Mutating a minibinder against a restriction endonuclease

The target was a restriction endonuclease, or possibly one domain of such an enzyme. The site was a largely helical patch with flanking loops, and the binder was a three-helix miniprotein of 65 residues.

Target sequence: MRQFSTDHLTETQFEKYCVDLLKAMGFVNVRWRKGTGLSSSPSDQGRDIECEFVRTEIDNAVYVERWFVECKHYKQGVPPTKIAGALAWAEAESPDVLLLVASNFFSNPAKEHLEKYKANNRPRFRIKTWELPDLEAASKGKPLLLSNMVWRKSSTS

Starting binder: VSASEFSDEYLERIRRLAAAAKRARREGRSGLAEFIYEVLQNFADSVEDEAEKEAIREIIREFEQ

A model of the two together, with the target as the first chain:
């Protein structure tokens, strides 16, 4: 039976996987910093992907959400220091949504930091977090380029 | 073509981040301002190239005034 895991991916491969996943989910204008020829840099610590999602209101009005997506490829819990850049960039550039993606999970201190941040700063952007279960659910049934690398047969004894 | 477009675009984004910190301080949101300045210092500390590190630090100093 197959299990979903990204632990064997490089950091860049994980970012690419997230780019492909977002496109498969219907996000448009997906811009990946490394995919534009930009090298790894401090800005990668807070803004890996910019994309847009088109929404239709009940009255059929159409509007476009701007999303910033930060991908953290960590085998252990993502610490607060690794999401600080993403929060700061969102404050500076005012997306509608900041999506923080952990390949496995966010540490308890990071989760507490996010709750305190929301309560104390009342940011104008929504903060969403994805962890391994969210990535697995979103990936199910999608013919992604890296599907063979993330849906792997595990040895069960 | 060996344009330094990445470096210019990156430094412009760093300037926007520093401006956000300065704006937060002017609005009395000193906690947020300090948070953003700490992020900027960490960006400078994480860069190995000394010229790029100094460019970031010059931007930080410029906006702290």
């Amino acid at each position: 039976m197959r299990q979903f895991s990204t632990d064997h991916l490089t950091e860049t491969q994980f970012e690419k996987y997230c780019v492909d996943l977002l496109k498969a989910m219907g996000f448009v204008n997906v811009r990946w910093r490394k995919g534009t020829g930009l090298s790894s840099s401090p800005s990668d610590q807070g803004r890996d992907i910019e994309c847009e999602f088109v929404r239709t209101e009940i009255d059929n009005a159409v509007y476009v959400e701007r999303w910033f997506v930060e991908c953290k490829h960590y085998k252990q819990g993502v610490p607060p220091t690794k999401i600080a850049g993403a929060l700061a960039w969102a404050e500076a550039e005012s997306p509608d949504v900041l999506l923080l993606v952990a390949s496995n999970f966010f540490s308890n201190p990071a989760k507490e930091h996010l709750e305190k941040y929301k309560a104390n700063n009342r940011p104008r952007f929504r903060i969403k977090t994805w962890e391994l279960p969210d990535l697995e659910a979103a990936s199910k049934g999608k013919p992604l380029l890296l599907s063979n690398m993330v849906w792997r047969k595990s040895s069960t004894s | 073509v060996s344009a330094s477009e990445f470096s210019d675009e990156y430094l412009e984004r760093i300037r926007r981040l520093a401006a956000a910190a300065k704006r937060a301080r002017r609005e009395g949101r000193s906690g947020l301002a300090e948070f953003i300045y700490e992020v900027l210092q960490n960006f400078a500390d994480s860069v190995e190239d000394e010229a790029e590190k100094e460019a970031i630090r010059e931007i930080i100093r410029e906006f702290e005034q």

At the outset, binder helices 1 and 2 lay against the target helix that carries Ala84, Ala88, Trp89 and Ala92, reaching the target's Pro42 and Ser43 on one side and its Tyr117 on the other. All structures and effects on binding described here were computed, so they are plausible estimates and not measurements. Each variant was made from the best binder so far, called the template.

1. The first variant combined R13H, R23M, F35M and I36N. Binder Arg13 had hydrogen-bonded to target Ser43 and leaned on Trp89, while binder Phe35 sat among target Ala84, Leu87, Ala88 and Tyr117; the other two positions only grazed the site. With these mutations built in, the target was predicted to find the binder a far looser partner. No reliable pose emerged. Weakening the contacts of both helices at once may have been responsible.

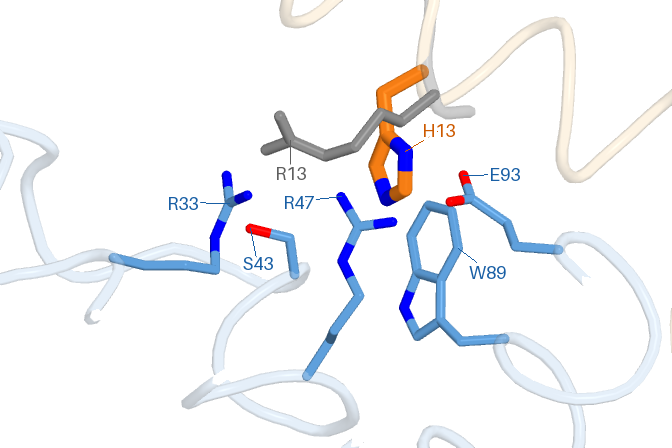
R13H laid onto the template's pose, with the old side chain gray, the new one orange, and target Arg33, Ser43, Arg47, Trp89 and Glu93 blue. Only one of the repeated predictions is pictured each time, with dashes for its possible hydrogen bonds; some don't hold up in repeat predictions, and the text doesn't count them.

2. Next came R16E, R23K, V39M and F43V. Binder Arg16 had formed a salt bridge with target Glu93. On binder helix 2, Val39 had covered target Ala84 and Ala88, and Phe43 had met target Gln45 and Trp89. The result was modelled as a much looser binder than the template, and it could not be placed with confidence. A glutamate facing target Glu93 and the resized hydrophobic side chains were both plausible causes.

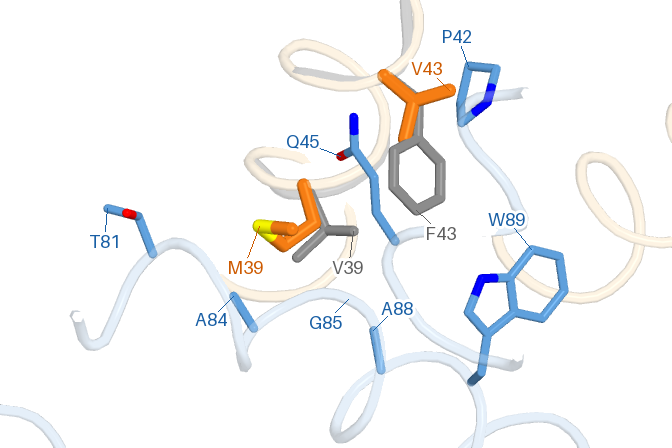
V39M and F43V laid onto the template's pose, near target Gln45, Ala84, Ala88 and Trp89.

3. F6K, Y10F and F35M altered three binder aromatics. Phe6 had brushed target Ser41, Tyr10 had rested on target Ser41, Pro42 and Ser43, and Phe35 had occupied the patch beside target Tyr117. Following these mutations, the binder was expected to bind more weakly. Its pose was uncertain, so the contacts offered no explanation.

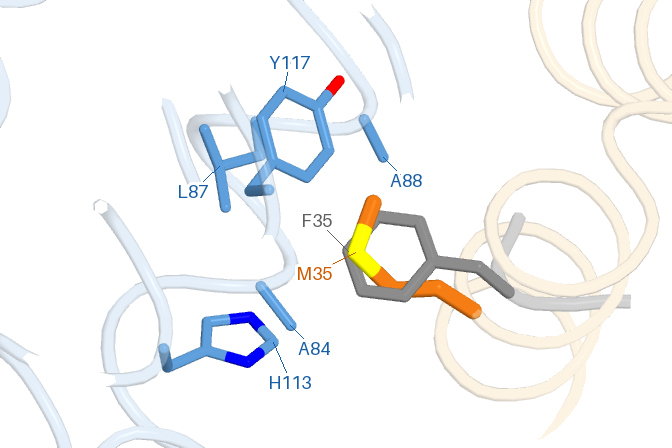
F35M beside target Ala84, Leu87, Ala88, His113 and Tyr117.

4. This variant carried F6V, L32N, F35L and I36Y. Along binder helix 2, Leu32 had lain against target Glu91, Phe35 against target Leu87 and its neighbours, and Ile36 lightly against target Ala88 and Glu91. Once the binder acquired the set, the computed complex was far less stable and had no dependable geometry. Trimming two hydrophobic side chains while enlarging a neighbour may have spoiled the fit of this face.

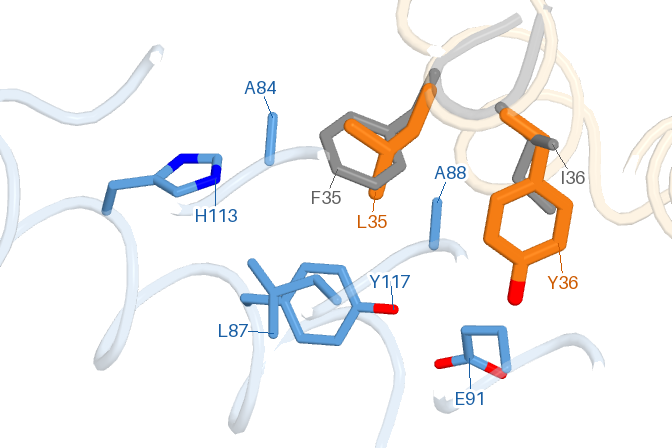
F35L and I36Y superposed on the template's pose, with target Leu87, Ala88, Glu91 and Tyr117.

5. R13P, L17A, F35W and V39A came together. Binder Arg13 and Leu17 had shared target Trp89, while binder Phe35 and Val39 had shared target Ala84 and Ala88. The target was predicted to find this a much looser partner, with no convincing pose. Proline tends to disrupt helices and the alanines removed hydrophobic surface, so the tryptophan could not be judged separately.

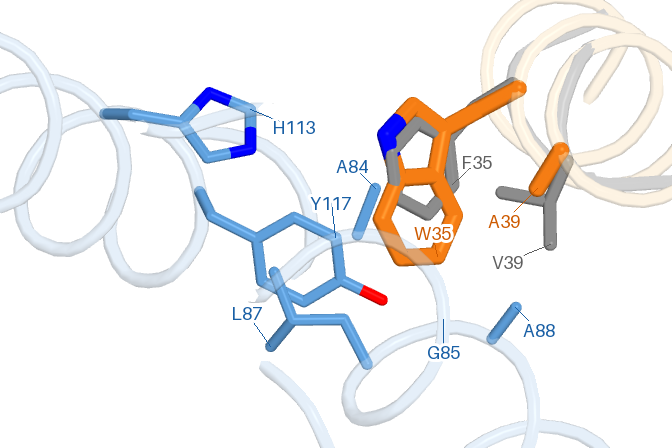
F35W and V39A laid onto the template's pose, with target Ala84, Leu87, Ala88 and Tyr117.

6. Y10F was paired with S46E. Binder Tyr10 had lain along target Ser41 to Ser43, and binder Ser46 had just reached target Gln45. The resulting binder was modelled as about as tight as the template, which was retained. Phe10 only skimmed target Ser43, and Glu46 skimmed target Pro42 and Lys82, suggesting that the tyrosine hydroxyl was dispensable here.

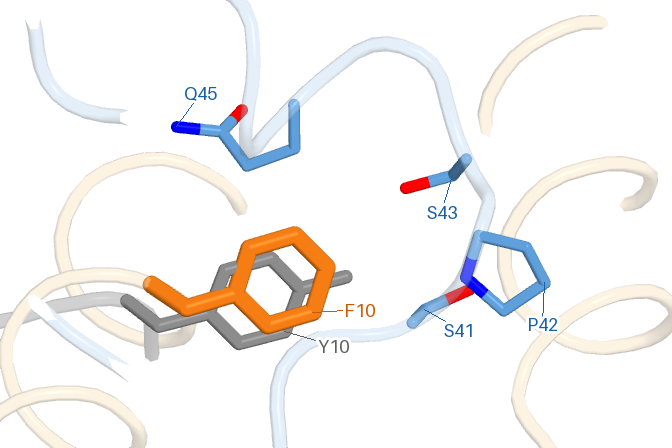
Y10F next to target Ser41, Pro42, Ser43 and Gln45.

7. S46E was then tried with L40M. Binder Leu40 had no persistent target contact, and Ser46 had only its glancing one with target Gln45. Following these mutations, the binder was predicted to bind more strongly, and it became the template. Met40 still made no lasting contact and Glu46 grazed target Pro42 and Ser43, but the distant binder Glu27 gained a salt bridge to target Arg124. A small change in how the binder sat may have helped.

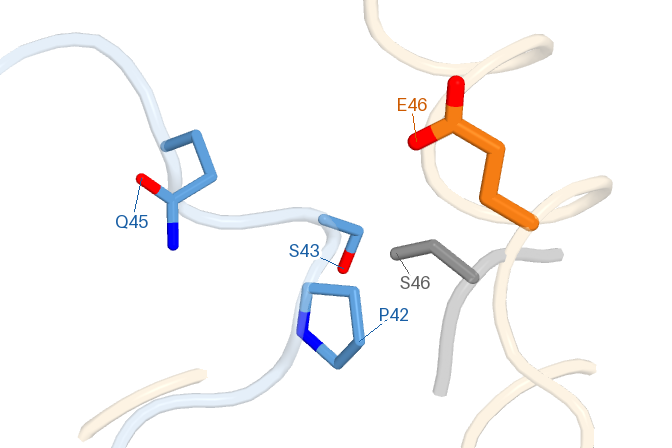
S46E near target Pro42, Ser43 and Gln45.

8. E9L, R13S and F35A were made on the new template. Binder Glu9 had been free of the target, Arg13 had paired with target Asp44 and lain on Trp89, and binder Phe35 had held its patch by target Leu87. With these substitutions, the computed complex was much less stable and its arrangement unclear. Cutting back two large interface side chains probably left too little to hold it together.

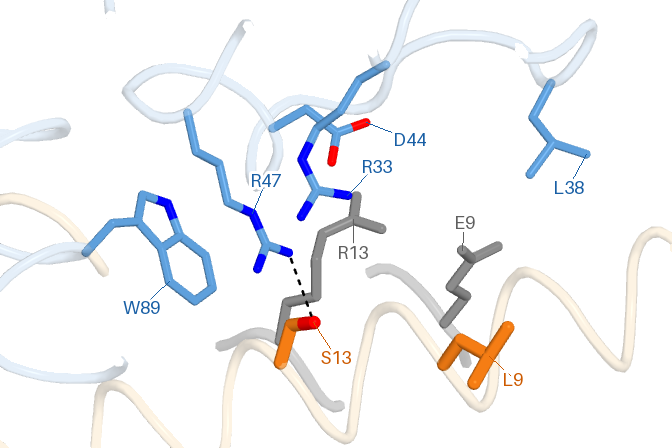
R13S and E9L with target Arg33, Leu38, Asp44, Arg47 and Trp89.

9. Y10F returned alongside L17R. In this template, binder Tyr10 had hydrogen-bonded to target Ser43, and binder Leu17 had nestled against target Ala88, Trp89 and Ala92. The target was expected to find the variant a far looser partner, and no trustworthy pose was obtained. Since Y10F had been tolerated in variant 6, the likelier cause was placing a charge on that nonpolar surface.

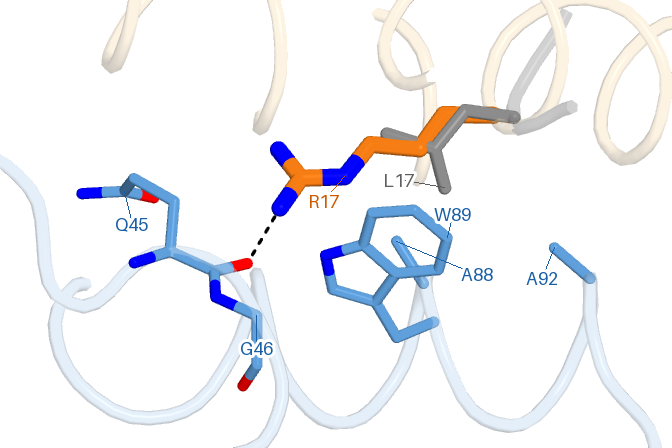
L17R facing target Gln45, Ala88, Trp89 and Ala92.

10. Here Y10F accompanied F43V. Binder Tyr10 had engaged target Ser43 and Asp44, and binder Phe43 had also rested on that serine. The pair gave a looser predicted binder than the template. Phe10 now met target Gln45, while Val43 scarcely reached target Pro42 and Asp44. Valine, short and a poor helix former, may have been an inadequate replacement for the ring.

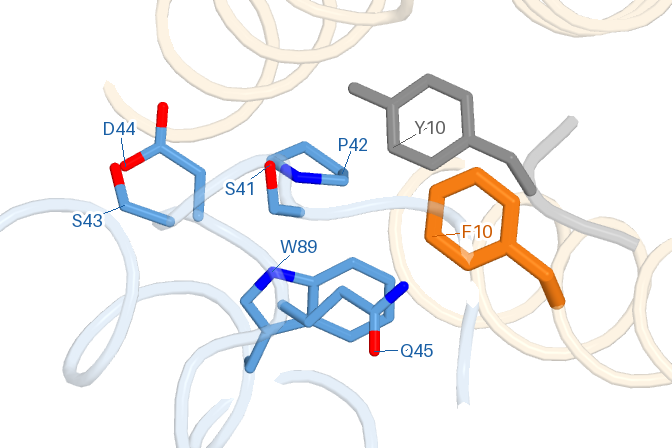
Y10F among target Pro42, Ser43, Asp44, Gln45 and Trp89.

11. The next set was A3E, Y10F, R29K and A55G. Binder Tyr10 had its hydrogen bonding to target Ser43, and Ala3 and Ala55 lay outside the interface. Arg29, in a binder loop, had bonded to the backbone of target Asn121, close to target Arg124. Following these mutations, modelled binding was stronger, and all four entered the template. Phe10 lay against target Ser43, and Lys29 kept the backbone bond without the close approach of like charges. Reduced repulsion was a reasonable explanation, though no variant isolated it.

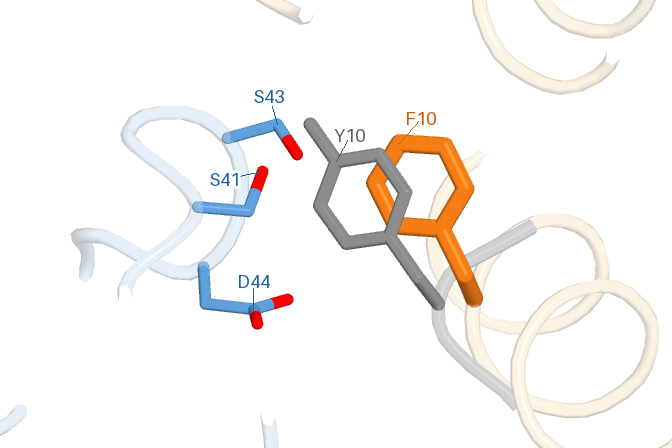
Y10F beside target Ser41, Ser43 and Asp44.

12. S2T, I14V, F35M and E46A followed. Binder Ser2 had made no regular contact, Ile14 had grazed target Trp89, Glu46 had grazed target Pro42, and Phe35 had filled its usual place. Once the binder took these on, the complex was predicted to be less stable. Met35 kept the same partners and Ala46 settled on target Pro42, while binder Arg13 exchanged target Asp44 for Glu50 and pressed against target Arg47. These shifts did not clearly account for the loss.

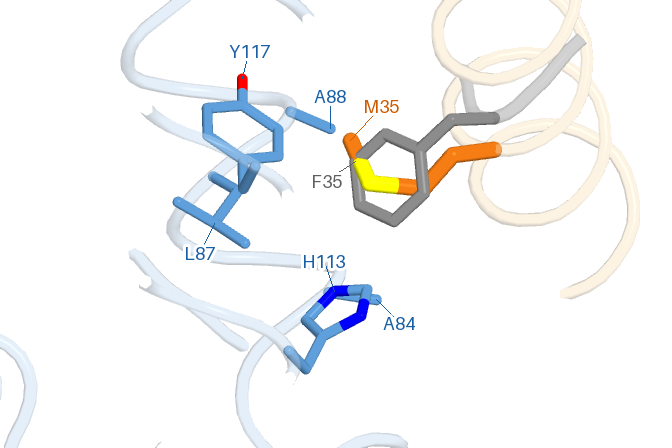
F35M against target Ala84, Leu87, Ala88 and Tyr117.

13. Of the positions changed by V39T, N42D and E64L, only binder Val39 had consistently touched the target, at Ala84 and Ala88. With the three engineered in, the target was predicted to find the binder a looser partner. Thr39 retained target Ala88 but lost Ala84. A hydroxyl may suit those methyl groups less well, although the other mutations could have acted indirectly.

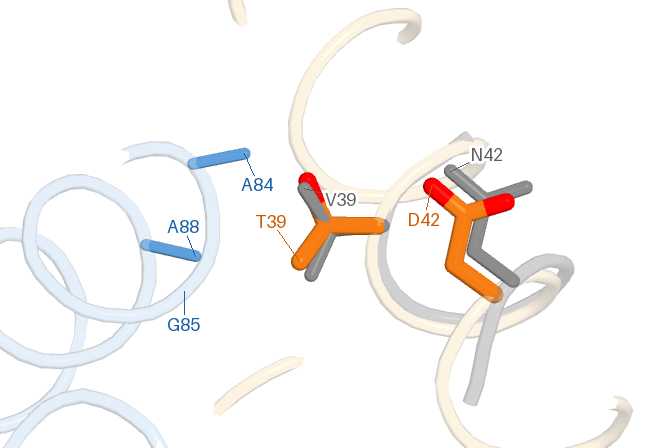
V39T and N42D with target Ala84, Gly85 and Ala88.

14. F6K, F43L and E52V were evaluated together. Binder Phe6 had leaned on target Leu38 and binder Phe43 on target Ser43 and Trp89, while Glu52 on helix 3 lay outside the interface. The result was a tighter computed binder, which became the template. Leu43 held target Trp89, and Lys6 brushed target Ser43. Binder Phe10 now reached that tryptophan too, and binder Arg13 traded target Asp44 for Glu93 and bonded to the backbone of target Ser43. Better enclosure of the indole ring may explain the gain.

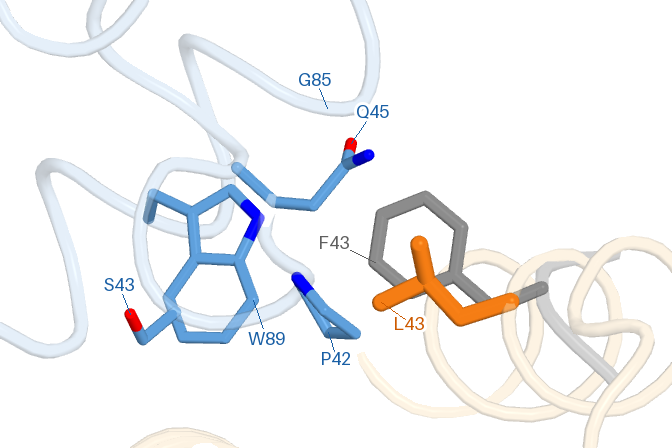
F43L near target Pro42, Ser43, Gln45, Gly85 and Trp89.

15. E27Q was combined with V39T. Binder Glu27 had been salt-bridged to target Arg124, and Val39 had spanned target Ala84 and Ala88. Following these mutations, the binder was expected to bind far more weakly. Gln27 made no lasting contact, and Thr39 again kept only target Ala88. Losing the ion pair probably mattered, since glutamine has nearly the same shape but no charge.

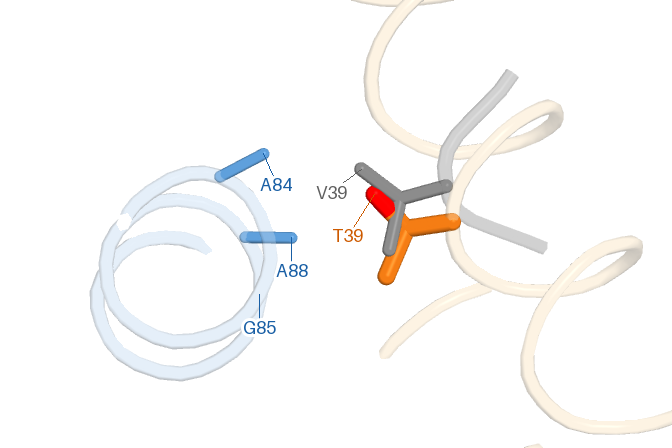
V39T opposite target Ala84, Gly85 and Ala88.

16. V39T was next paired with F35M, changing the two binder residues that had shared target Ala84 and Ala88. With both in place, the modelled complex was about as stable as before, and the template stayed. Met35 preserved the ring's contacts and Thr39 lost target Ala84, while binder Lys29 and Ile36 gained packing against target Asn121 and Ala88, respectively. This pointed toward E27Q as the main liability in variant 15, unless the new packing was compensating for threonine.

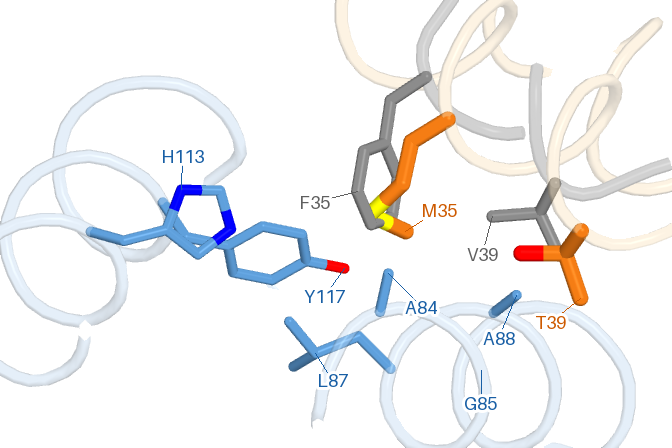
F35M and V39T with target Ala84, Leu87, Ala88 and Tyr117.

17. This variant introduced F10I, R16K and L43A. Binder Phe10 had contacted target Pro42, Ser43, Gln45 and Trp89, binder Leu43 had shared the tryptophan, and Arg16 had paired with target Glu93. The target was predicted to find it a much looser partner, and the pose was unresolved. Lysine preserved the charge, so reduced packing around target Trp89 seemed the likelier cause.

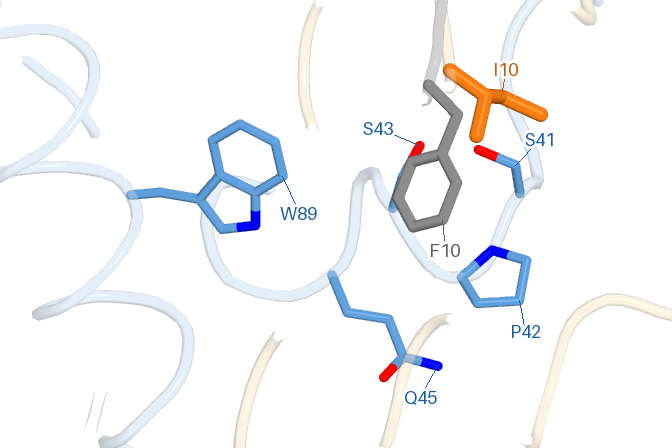
F10I among target Ser41, Pro42, Ser43, Gln45 and Trp89.

18. L17Q and E27Y replaced the binder leucine lying on target Ala88, Trp89 and Ala92 and the glutamate paired with target Arg124. The resulting binder was computed to be far looser than the template, with no secure placement. Either a polar amide on the hydrophobic patch or the missing negative charge could have been responsible, in keeping with variants 9 and 15.

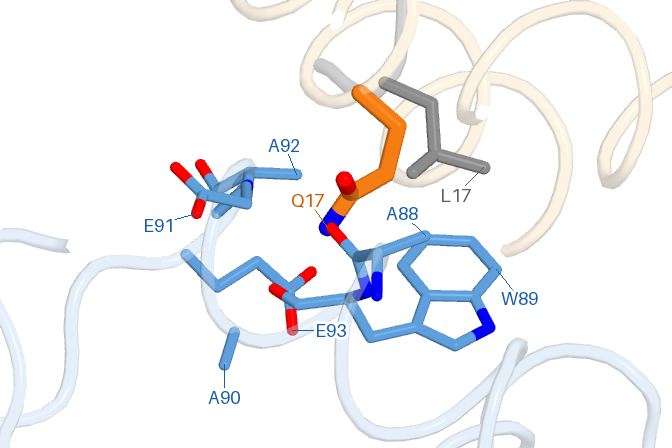
L17Q laid onto the template's pose, with target Ala88, Trp89, Glu91, Ala92 and Glu93.

19. K6E, L17E, A20S and K29L were made together. Binder Lys6 had grazed target Ser43, Leu17 had covered the patch around target Trp89, Ala20 had fitted against target Glu91 and Ala92, and binder Lys29 had bonded to target Asn121. Once the binder acquired these mutations, the predicted complex was far less stable and lacked a clear pose. The cost of burying a carboxylate at position 17 probably contributed.

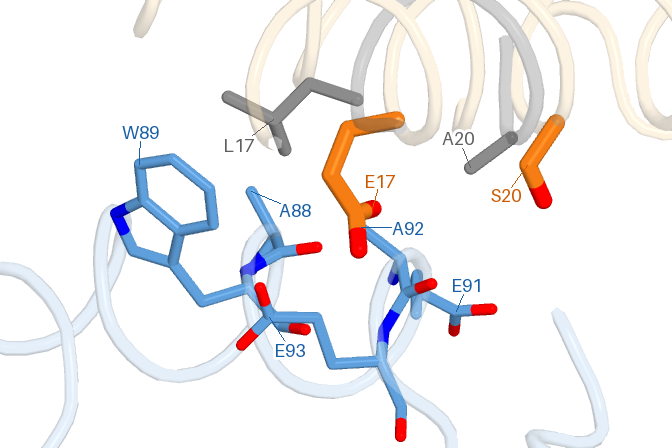
L17E and A20S facing target Ala88, Trp89, Glu91, Ala92 and Glu93.

The best design overall was variant 14, which was predicted to bind far better than the starting binder. It carried A3E, F6K, Y10F, R29K, L40M, F43L, S46E, E52V and A55G.

Final binder: VSESEKSDEFLERIRRLAAAAKRARREGKSGLAEFIYEVMQNLADEVEDEAVKEGIREIIREFEQ

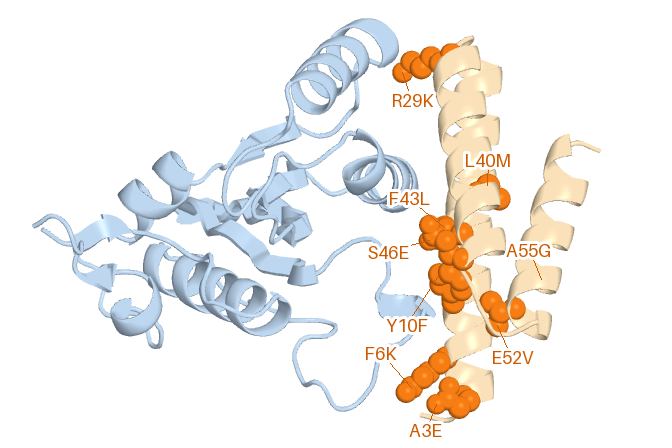
The whole final complex, with the target pale blue, the binder pale orange and the side chains that differ from the start as orange spheres.

The predictions favored a hydrophobic binder face over the target's Ala84, Ala88, Trp89 and Ala92. Binder Leu17 was central, and every variant that made it small, polar or charged fared much worse. Binder Phe10, Ile14 and Leu43 completed the packing around the tryptophan, with Ala20 fitting against target Glu91 and Ala92. On binder helix 2, Phe35 and Val39 covered target Ala84 and Ala88, supported by binder Leu32 and Ile36. Methionine at 35 and threonine at 39 were tolerated together but brought no gain.

Around that core, the predictions favored complementary polar groups: binder Arg13 and Arg16 toward target Glu93, binder Glu27 toward target Arg124, and binder Arg23 and Lys29 toward the backbone of target Glu91 and Asn121, respectively. They disfavored variants that replaced the arginine at 13 or 16, removed the acid at 27, or shrank position 43 to valine or alanine. Because mutations always came in groups, these preferences remain inferences, with the most consistent support for keeping leucine at 17 and arginine at 13.